Side-chain swaps in a minibinder against glutamate synthase

The target was the glutamate synthase [NADPH] large chain, or a portion of it.

Target sequence: MKTSPHIQEAIHALSAAFAPLNCIIQAKRKHGFSFTLVNEHGIAKHTERLYPQQYQDEAPLQAVIERVQATLAA

Starting binder sequence: SKIARILFKKVIEYVLENTDGEVEIKQEELALSVYYKKNGKRFKIFVDYDPEDDKVNLIVFKIIGKDLIILLKTRAGVDESLKLIKEAIKNN

Predicted complex (target, then binder):
């Protein structure tokens, strides 16, 4: 298994927070991962690299989600 | 990472030398976002370096309003990714 439990939880949280956008993940292991939010037509709305300190705990990950929500709403 | 820093420096230098004025750069430890304008069109290059296997996830976007249209998405070595970035800037 190449994906840590924190990454799996983060992917689940991102996918839930940004539905119905699709959350596409570039799988990484030690140094984090990148995600891209795309709509049903394949148009990307956001892409970002996350580092372990941003998703190993619930509060930093929620801060990421809220920041991206604000970016998408602007 | 020294490899990421060298790669990002080369990308930034090439963009600054080969585009129409407006450049915005957001550099992180392992990721680089470059927003640039060329021929009246706006673009974003996302360079995502993976030190574990020495690969780059590269996405090139055309920007229309708030939308990012994927023009290229690759995973390749550092040298091939740099070549693809230069080709994208030259050809877009």
């Amino acid at each position: 298994m190449k994906t840590s439990p924190h990454i799996q939880e983060a992917i689940h949280a991102l996918s839930a927070a940004f539905a119905p956008l699709n959350c596409i993940i570039q799988a990484k292991r030690k140094h984090g991962f990148s995600f891209t939010l795309v709509n049903e037509h394949g148009i990307a709305k956001h892409t970002e690299r996350l580092y372990p300190q941003q998703y190993q705990d619930e509060a930093p990950l929620q801060a990421v989600i809220e920041r991206v929500q604000a970016t998408l709403a602007a | 990472s020294k490899i990421a820093r060298i790669l990002f420096k080369k990308v930034i230098e090439y963009v600054l030398e080969n585009t129409d004025g407006e450049v915005e750069i957001k550099q992180e430890e392992l990721a680089l976002s470059v927003y640039y304008k060329k021929n009246g069109k706006r673009f974003k290059i996302f360079v995502d370096y993976d030190p574990e296997d020495d690969k780059v996830n590269l996405i090139v976007f055309k920007i229309i309003g708030k939308d990012l249209i994927i023009l290229l998405k690759t995973r390749a070595g550092v040298d091939e990714s740099l070549k693809l970035i230069k080709e994208a800037i030259k050809n877009n």

All structures and effects on binding described here were computed, so they are plausible estimates and not measurements.

The first mutant combined the binder swaps E29I, Y49D and L68V, and its predicted affinity fell sharply below that of the starting design. Binder Y49 had made a backbone hydrogen bond to target R49, L68 had paired its backbone with target A44 and rested against it, and E29 had only grazed target Y51. The mutant could not be placed reliably on the target, and no single swap could be blamed.

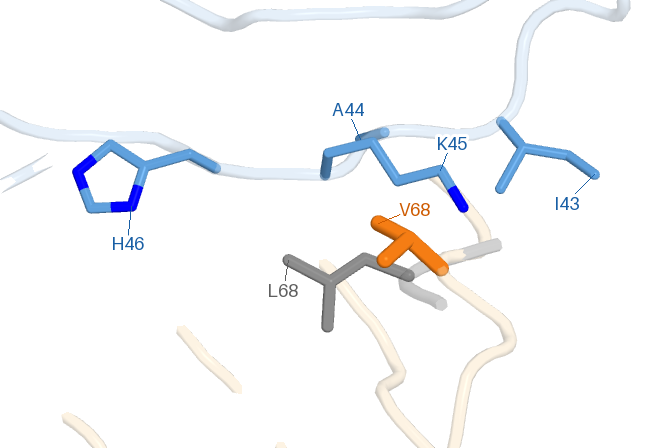
Binder swap L68V, overlaid on the earlier pose, with the old side chain gray, the new one orange and target I43, A44, K45 and H46 blue. These views use one predicted model apiece and draw its polar contacts as dashes; some don't hold up in repeat predictions, and the text doesn't count them.

With K73F alone, predicted affinity rose. The lysine, on the binder's fifth strand, had scarcely reached target I24 and Q26, whereas the phenylalanine packed against both, and binder I70 gained a contact with target A44. An aromatic ring probably covered this uncharged patch better than a flexible, charged chain. This mutant became the incumbent, the design on which further swaps were made.

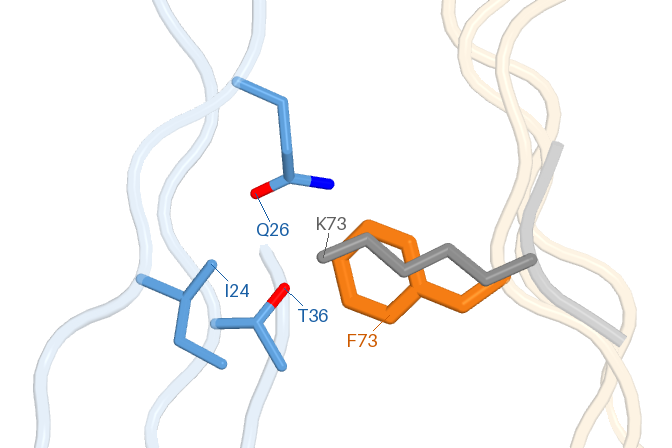
Binder swap K73F beside target I24, Q26 and T36.

Predicted affinity fell when P51Y was paired with N57D. The new loop tyrosine kept the proline's contact with target H31 and added a hydrogen bond, while the aspartate on the fourth strand lay against target Q26 as the asparagine had. Binder D50 left target K28 for a salt bridge with R29. These contacts did not clearly explain the decline.

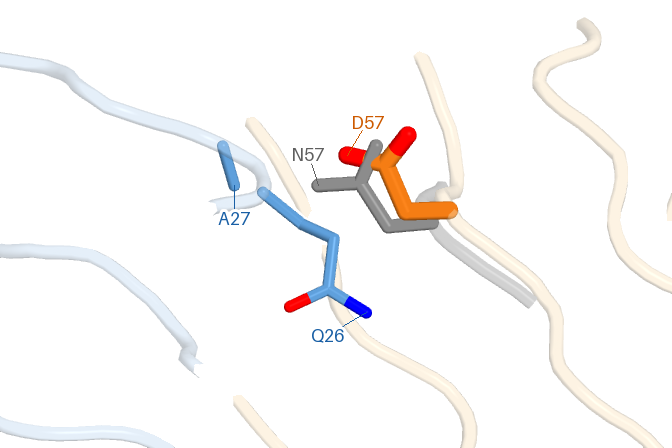
Binder swap N57D beside target Q26 and A27.

The combination of E29F, F46N and P51T brought a steep fall in predicted affinity and left no dependable model of the complex. F46, on the binder's third strand, had lain across target S34, T47, E48 and R49. A small, polar asparagine would cover that surface poorly, although the two loop swaps may also have contributed.

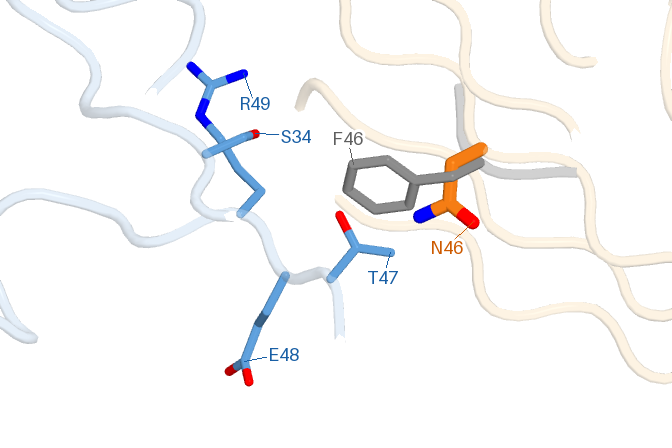
Binder swap F46N with target S34, T47, E48 and R49.

G21P left predicted affinity essentially unchanged. Neither glycine nor proline at this binder loop position made lasting contact with the target, and the incumbent was retained.

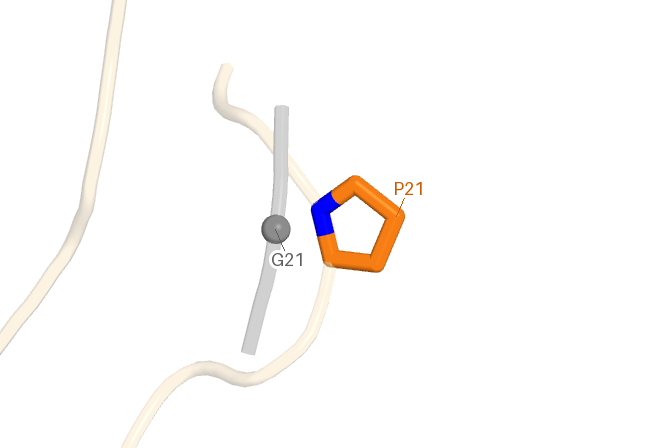
Binder swap G21P, with no target residue near enough to draw.

S33Y and P51Y together raised predicted affinity. On the binder's second strand, the serine had made no stable contact, but the longer tyrosine reached target E48 and hydrogen bonded to the backbone of target R49. Binder Y51 again added a hydrogen bond to target H31, and binder D50 lost its contact with target K28. The added reach at position 33 was a plausible cause, though it was not tested alone. Both swaps were carried forward.

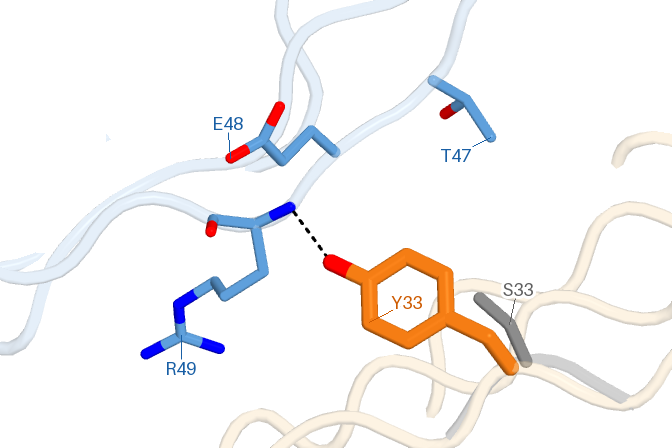
Binder swap S33Y with target T47, E48 and R49.

For the mutant carrying E29D and F46I, predicted affinity fell far below the incumbent's, and no trustworthy binding arrangement emerged. Binder E29 had been marginal to the interface, so suspicion rested mainly on F46. Isoleucine is also hydrophobic, but its branched shape may be a poor substitute for a flat ring lying across the target's strands.

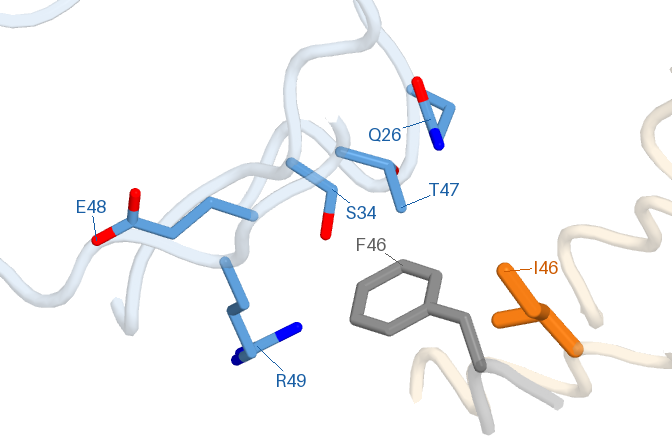
Binder swap F46I with target Q26, S34, T47, E48 and R49.

A31E, F46Q and Y51S, introduced together, also caused a large fall in predicted affinity, with the binder's placement left uncertain. The swaps enlarged a small alanine that had sat against target R49, removed the ring at position 46, and shortened the side chain that had bonded to target H31. Their effects could not be separated, but every mutant lacking F46 had fared similarly.

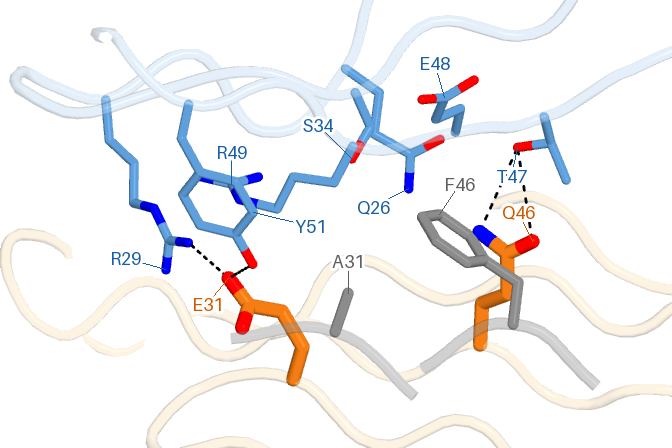
Binder swaps F46Q and A31E with target Q26, R29, S34, T47, E48, R49 and Y51.

Predicted affinity dropped steeply with D67L and F73Y, both on the binder's fifth strand. Leucine preserved the contact with target I43 but could not replace the aspartate's salt bridge to target K45. Tyrosine only brushed target I24 and Q26, whereas phenylalanine had packed against Q26. The lost charge pair, the looser ring contact or both may have been responsible.

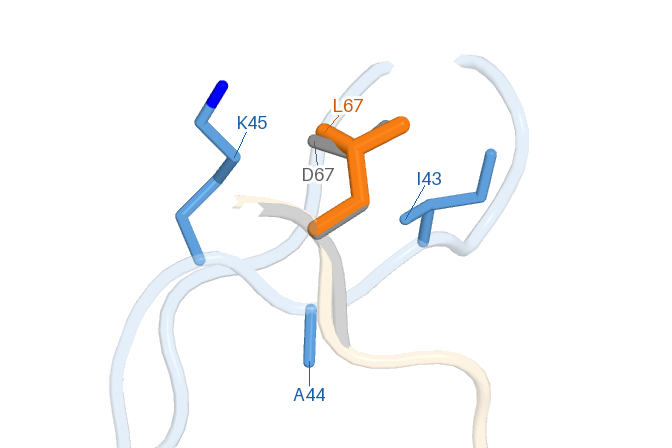
Binder swap D67L beside target I43, A44 and K45.

The pair D50W and I70T lowered predicted affinity. Tryptophan spread over target A27, R29, G32, F33 and R49 but gave up the aspartate's salt bridge to R29, and threonine lost the isoleucine's contact with target A44. Binder E52 also withdrew from target K30 and H31, and binder I69 from target I43. The larger ring apparently did not repay these losses.

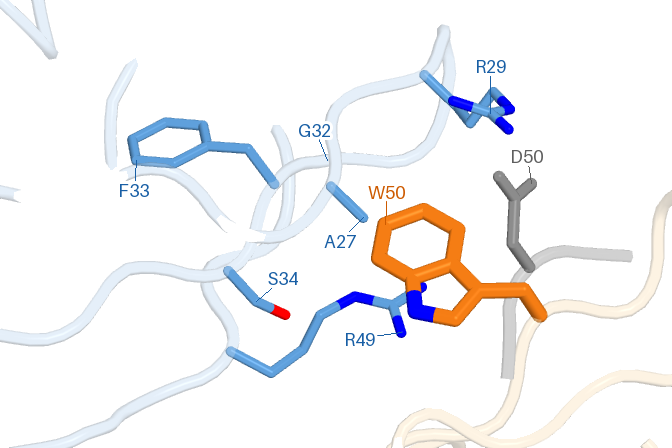
Binder swap D50W with target A27, R29, G32, F33, S34 and R49.

When G21P, Y51T and N57D were combined, predicted affinity rose. Binder D57 stayed against target Q26 and now formed a salt bridge with target K28, while threonine at binder position 51 only skimmed target H31. Binder D48 gained a salt bridge to K28, D50 settled against that lysine, and E52 paired with target R29. Better charge pairing probably helped, but it seemed to depend on context, since N57D had made no such bridge in the earlier, unfavorable mutant with P51Y. All three swaps entered the incumbent.

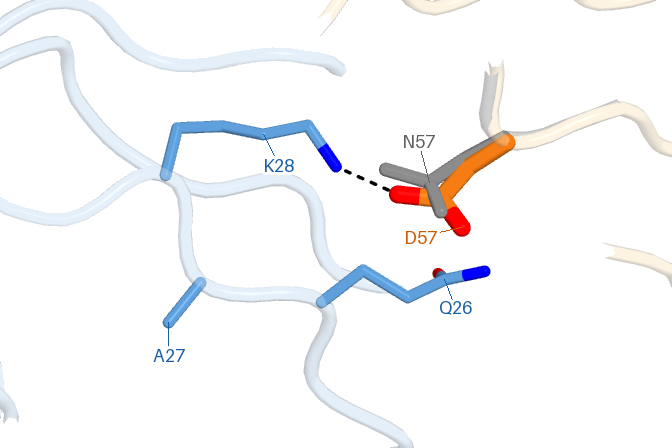
Binder swap N57D with target Q26, A27 and K28.

A fall in predicted affinity followed E28D and D57Y. The shorter acid at binder position 28 still touched target Y51 but no longer hydrogen bonded to it. Tyrosine at position 57 lay against target Q26 and A27, and target K28 lost its salt bridges to both this position and binder D48. Contacts from binder F46 to target E48 and binder Y49 to target R49 also vanished. The lost polar pairings presumably outweighed the new packing.

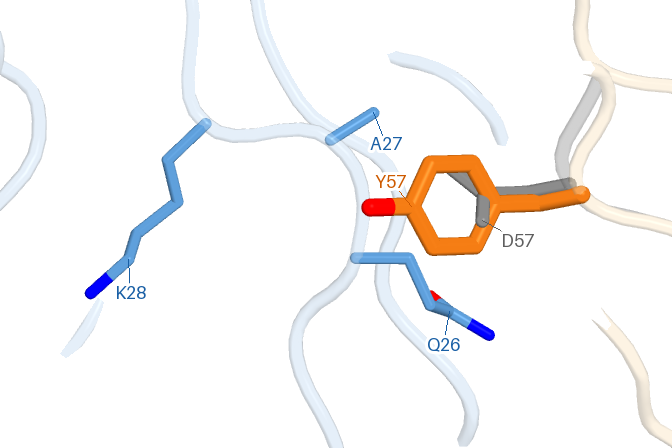
Binder swap D57Y with target Q26, A27 and K28.

L30V with Y49E sent predicted affinity sharply down, and the complex could not be modelled with confidence. In the incumbent, the loop residue L30 had rested on target R49 and Y51 and made a backbone hydrogen bond to the latter, while binder Y49 had made one to R49. Either swap might have disturbed this region.

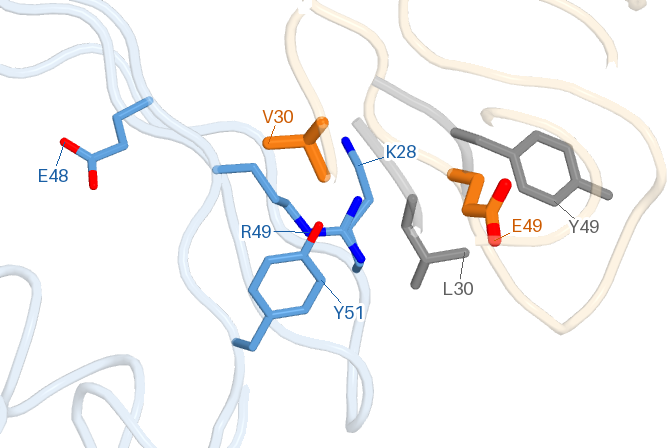
Binder swaps L30V and Y49E, overlaid on the earlier pose, with target K28, E48, R49 and Y51.

The mutant bearing K44D, D50E and E52Y showed a large fall in predicted affinity. Binder E52 had formed a salt bridge with target R29 and a hydrogen bond with H31, and tyrosine kept neither. E50 lacked the aspartate's contact with target K28, position 44 lost a faint contact with target T47, and binder D53 parted from R29. Disruption of the acidic loop was the likeliest explanation.

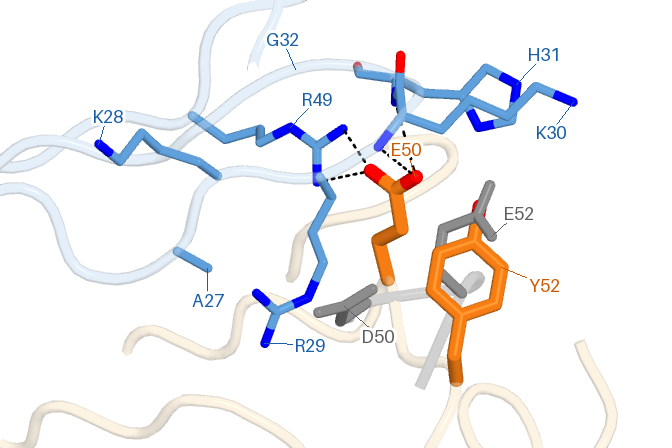
Binder swaps E52Y and D50E with target A27, K28, R29, K30, H31, G32 and R49.

On its own, L30G lowered predicted affinity greatly. Glycine hardly met target R49 and Y51, and the backbone hydrogen bond to Y51 was gone. Binder F46, D48 and Y49 also lost contacts with target E48, K28 and R49, respectively, suggesting that the leucine had helped to seat the third strand.

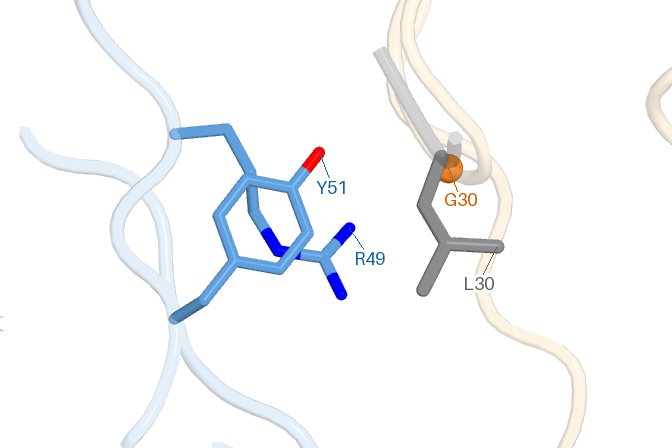
Binder swap L30G beside target R49 and Y51.

Predicted affinity likewise fell steeply with L30N. Asparagine made only glancing contact with target R49 and Y51, and binder F46 and D48 again lost their links to target E48 and K28. Because asparagine is close to leucine in size, the position appeared to need nonpolar surface as well as bulk.

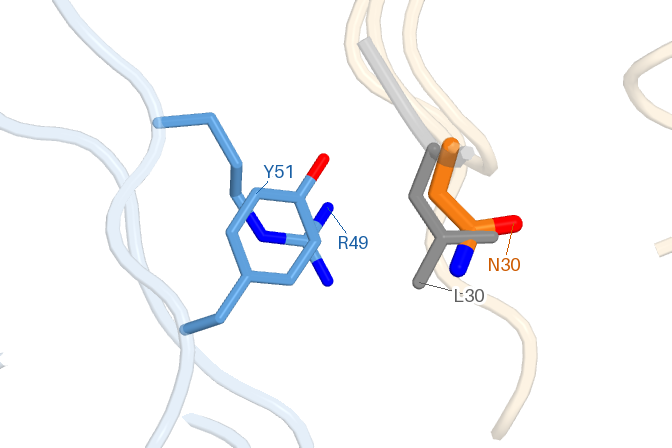
Binder swap L30N beside target R49 and Y51.

The single swap D53N reduced predicted affinity. Exchanging this loop acid for a neutral amide removed its salt bridge to target R29. Binder E52 also lost its bonds to target R29 and H31, contacting K30 instead. With side-chain shape almost unaltered, the negative charge was probably what mattered.

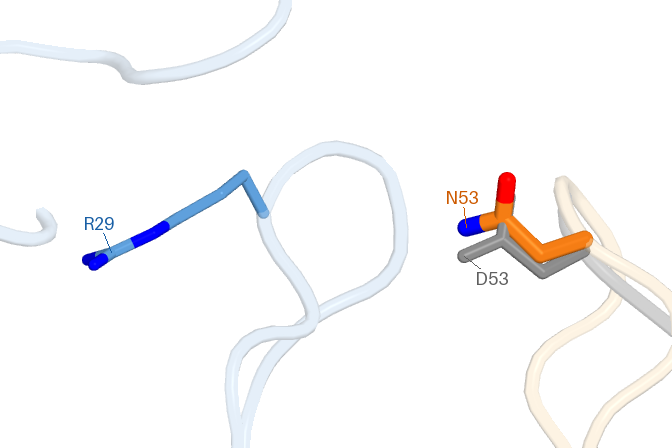
Binder swap D53N beside target R29.

With L30Y and A76V, predicted affinity held about level. Tyrosine packed against target R49 and Y51 as leucine had, though without the backbone hydrogen bond, and binder E52 lost its hydrogen bond to target H31. Binder position 76 made no lasting contact in either form. The ring seemed an adequate substitute for leucine, but the incumbent stayed.

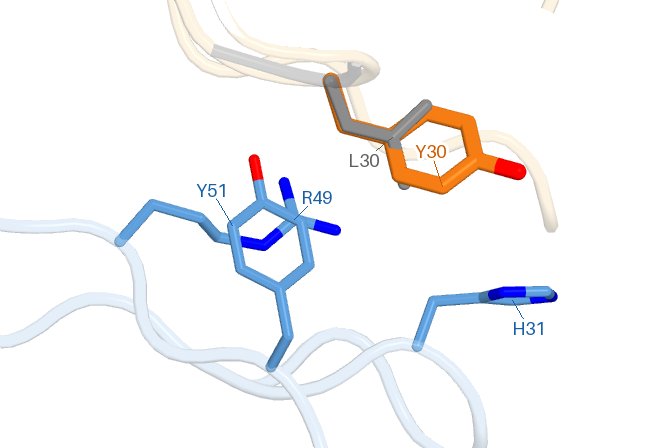
Binder swap L30Y with target H31, R49 and Y51.

The best design overall therefore carried G21P, S33Y, P51T, N57D and K73F relative to the start. Its predicted affinity was far higher, and its interface was modelled with confidence.

Final binder sequence: SKIARILFKKVIEYVLENTDPEVEIKQEELALYVYYKKNGKRFKIFVDYDTEDDKVDLIVFKIIGKDLIILLFTRAGVDESLKLIKEAIKNN

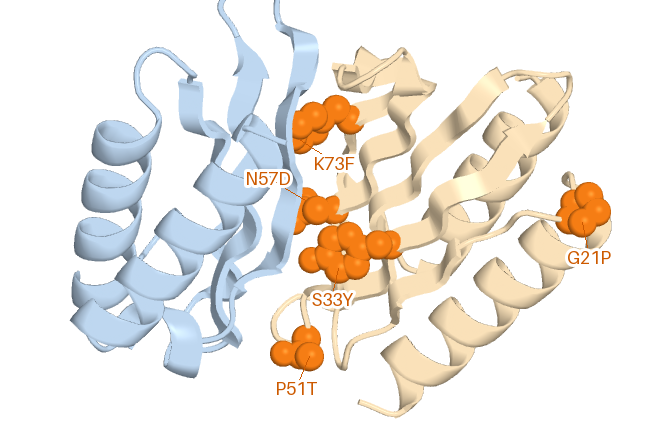
The final complex, with the target pale blue, the binder pale orange and side chains that differ from the start as orange spheres.

Taken together, the predictions favored large nonpolar or aromatic side chains laid across the target's strands. Binder F46 covered target S34 and T47 to R49, F73 covered I24 and Q26, and Y33 reached E48 and the R49 backbone. Of the gains, only that from K73F was isolated. Binder position 30 accepted leucine or tyrosine against target R49 and Y51, while binder F61 and L68 to I70 lay around target I43 and A44.

The predictions also favored acids facing the target's basic residues: binder D48 and D57 at K28, E52 and D53 at R29, and D67 at K45. They disfavored glycine or asparagine at binder position 30 and a neutral amide at 53. On the less direct evidence of combined swaps, they also argued against replacing F46 or trading salt-bridging acids for bulky uncharged residues, even where those touched more of the target.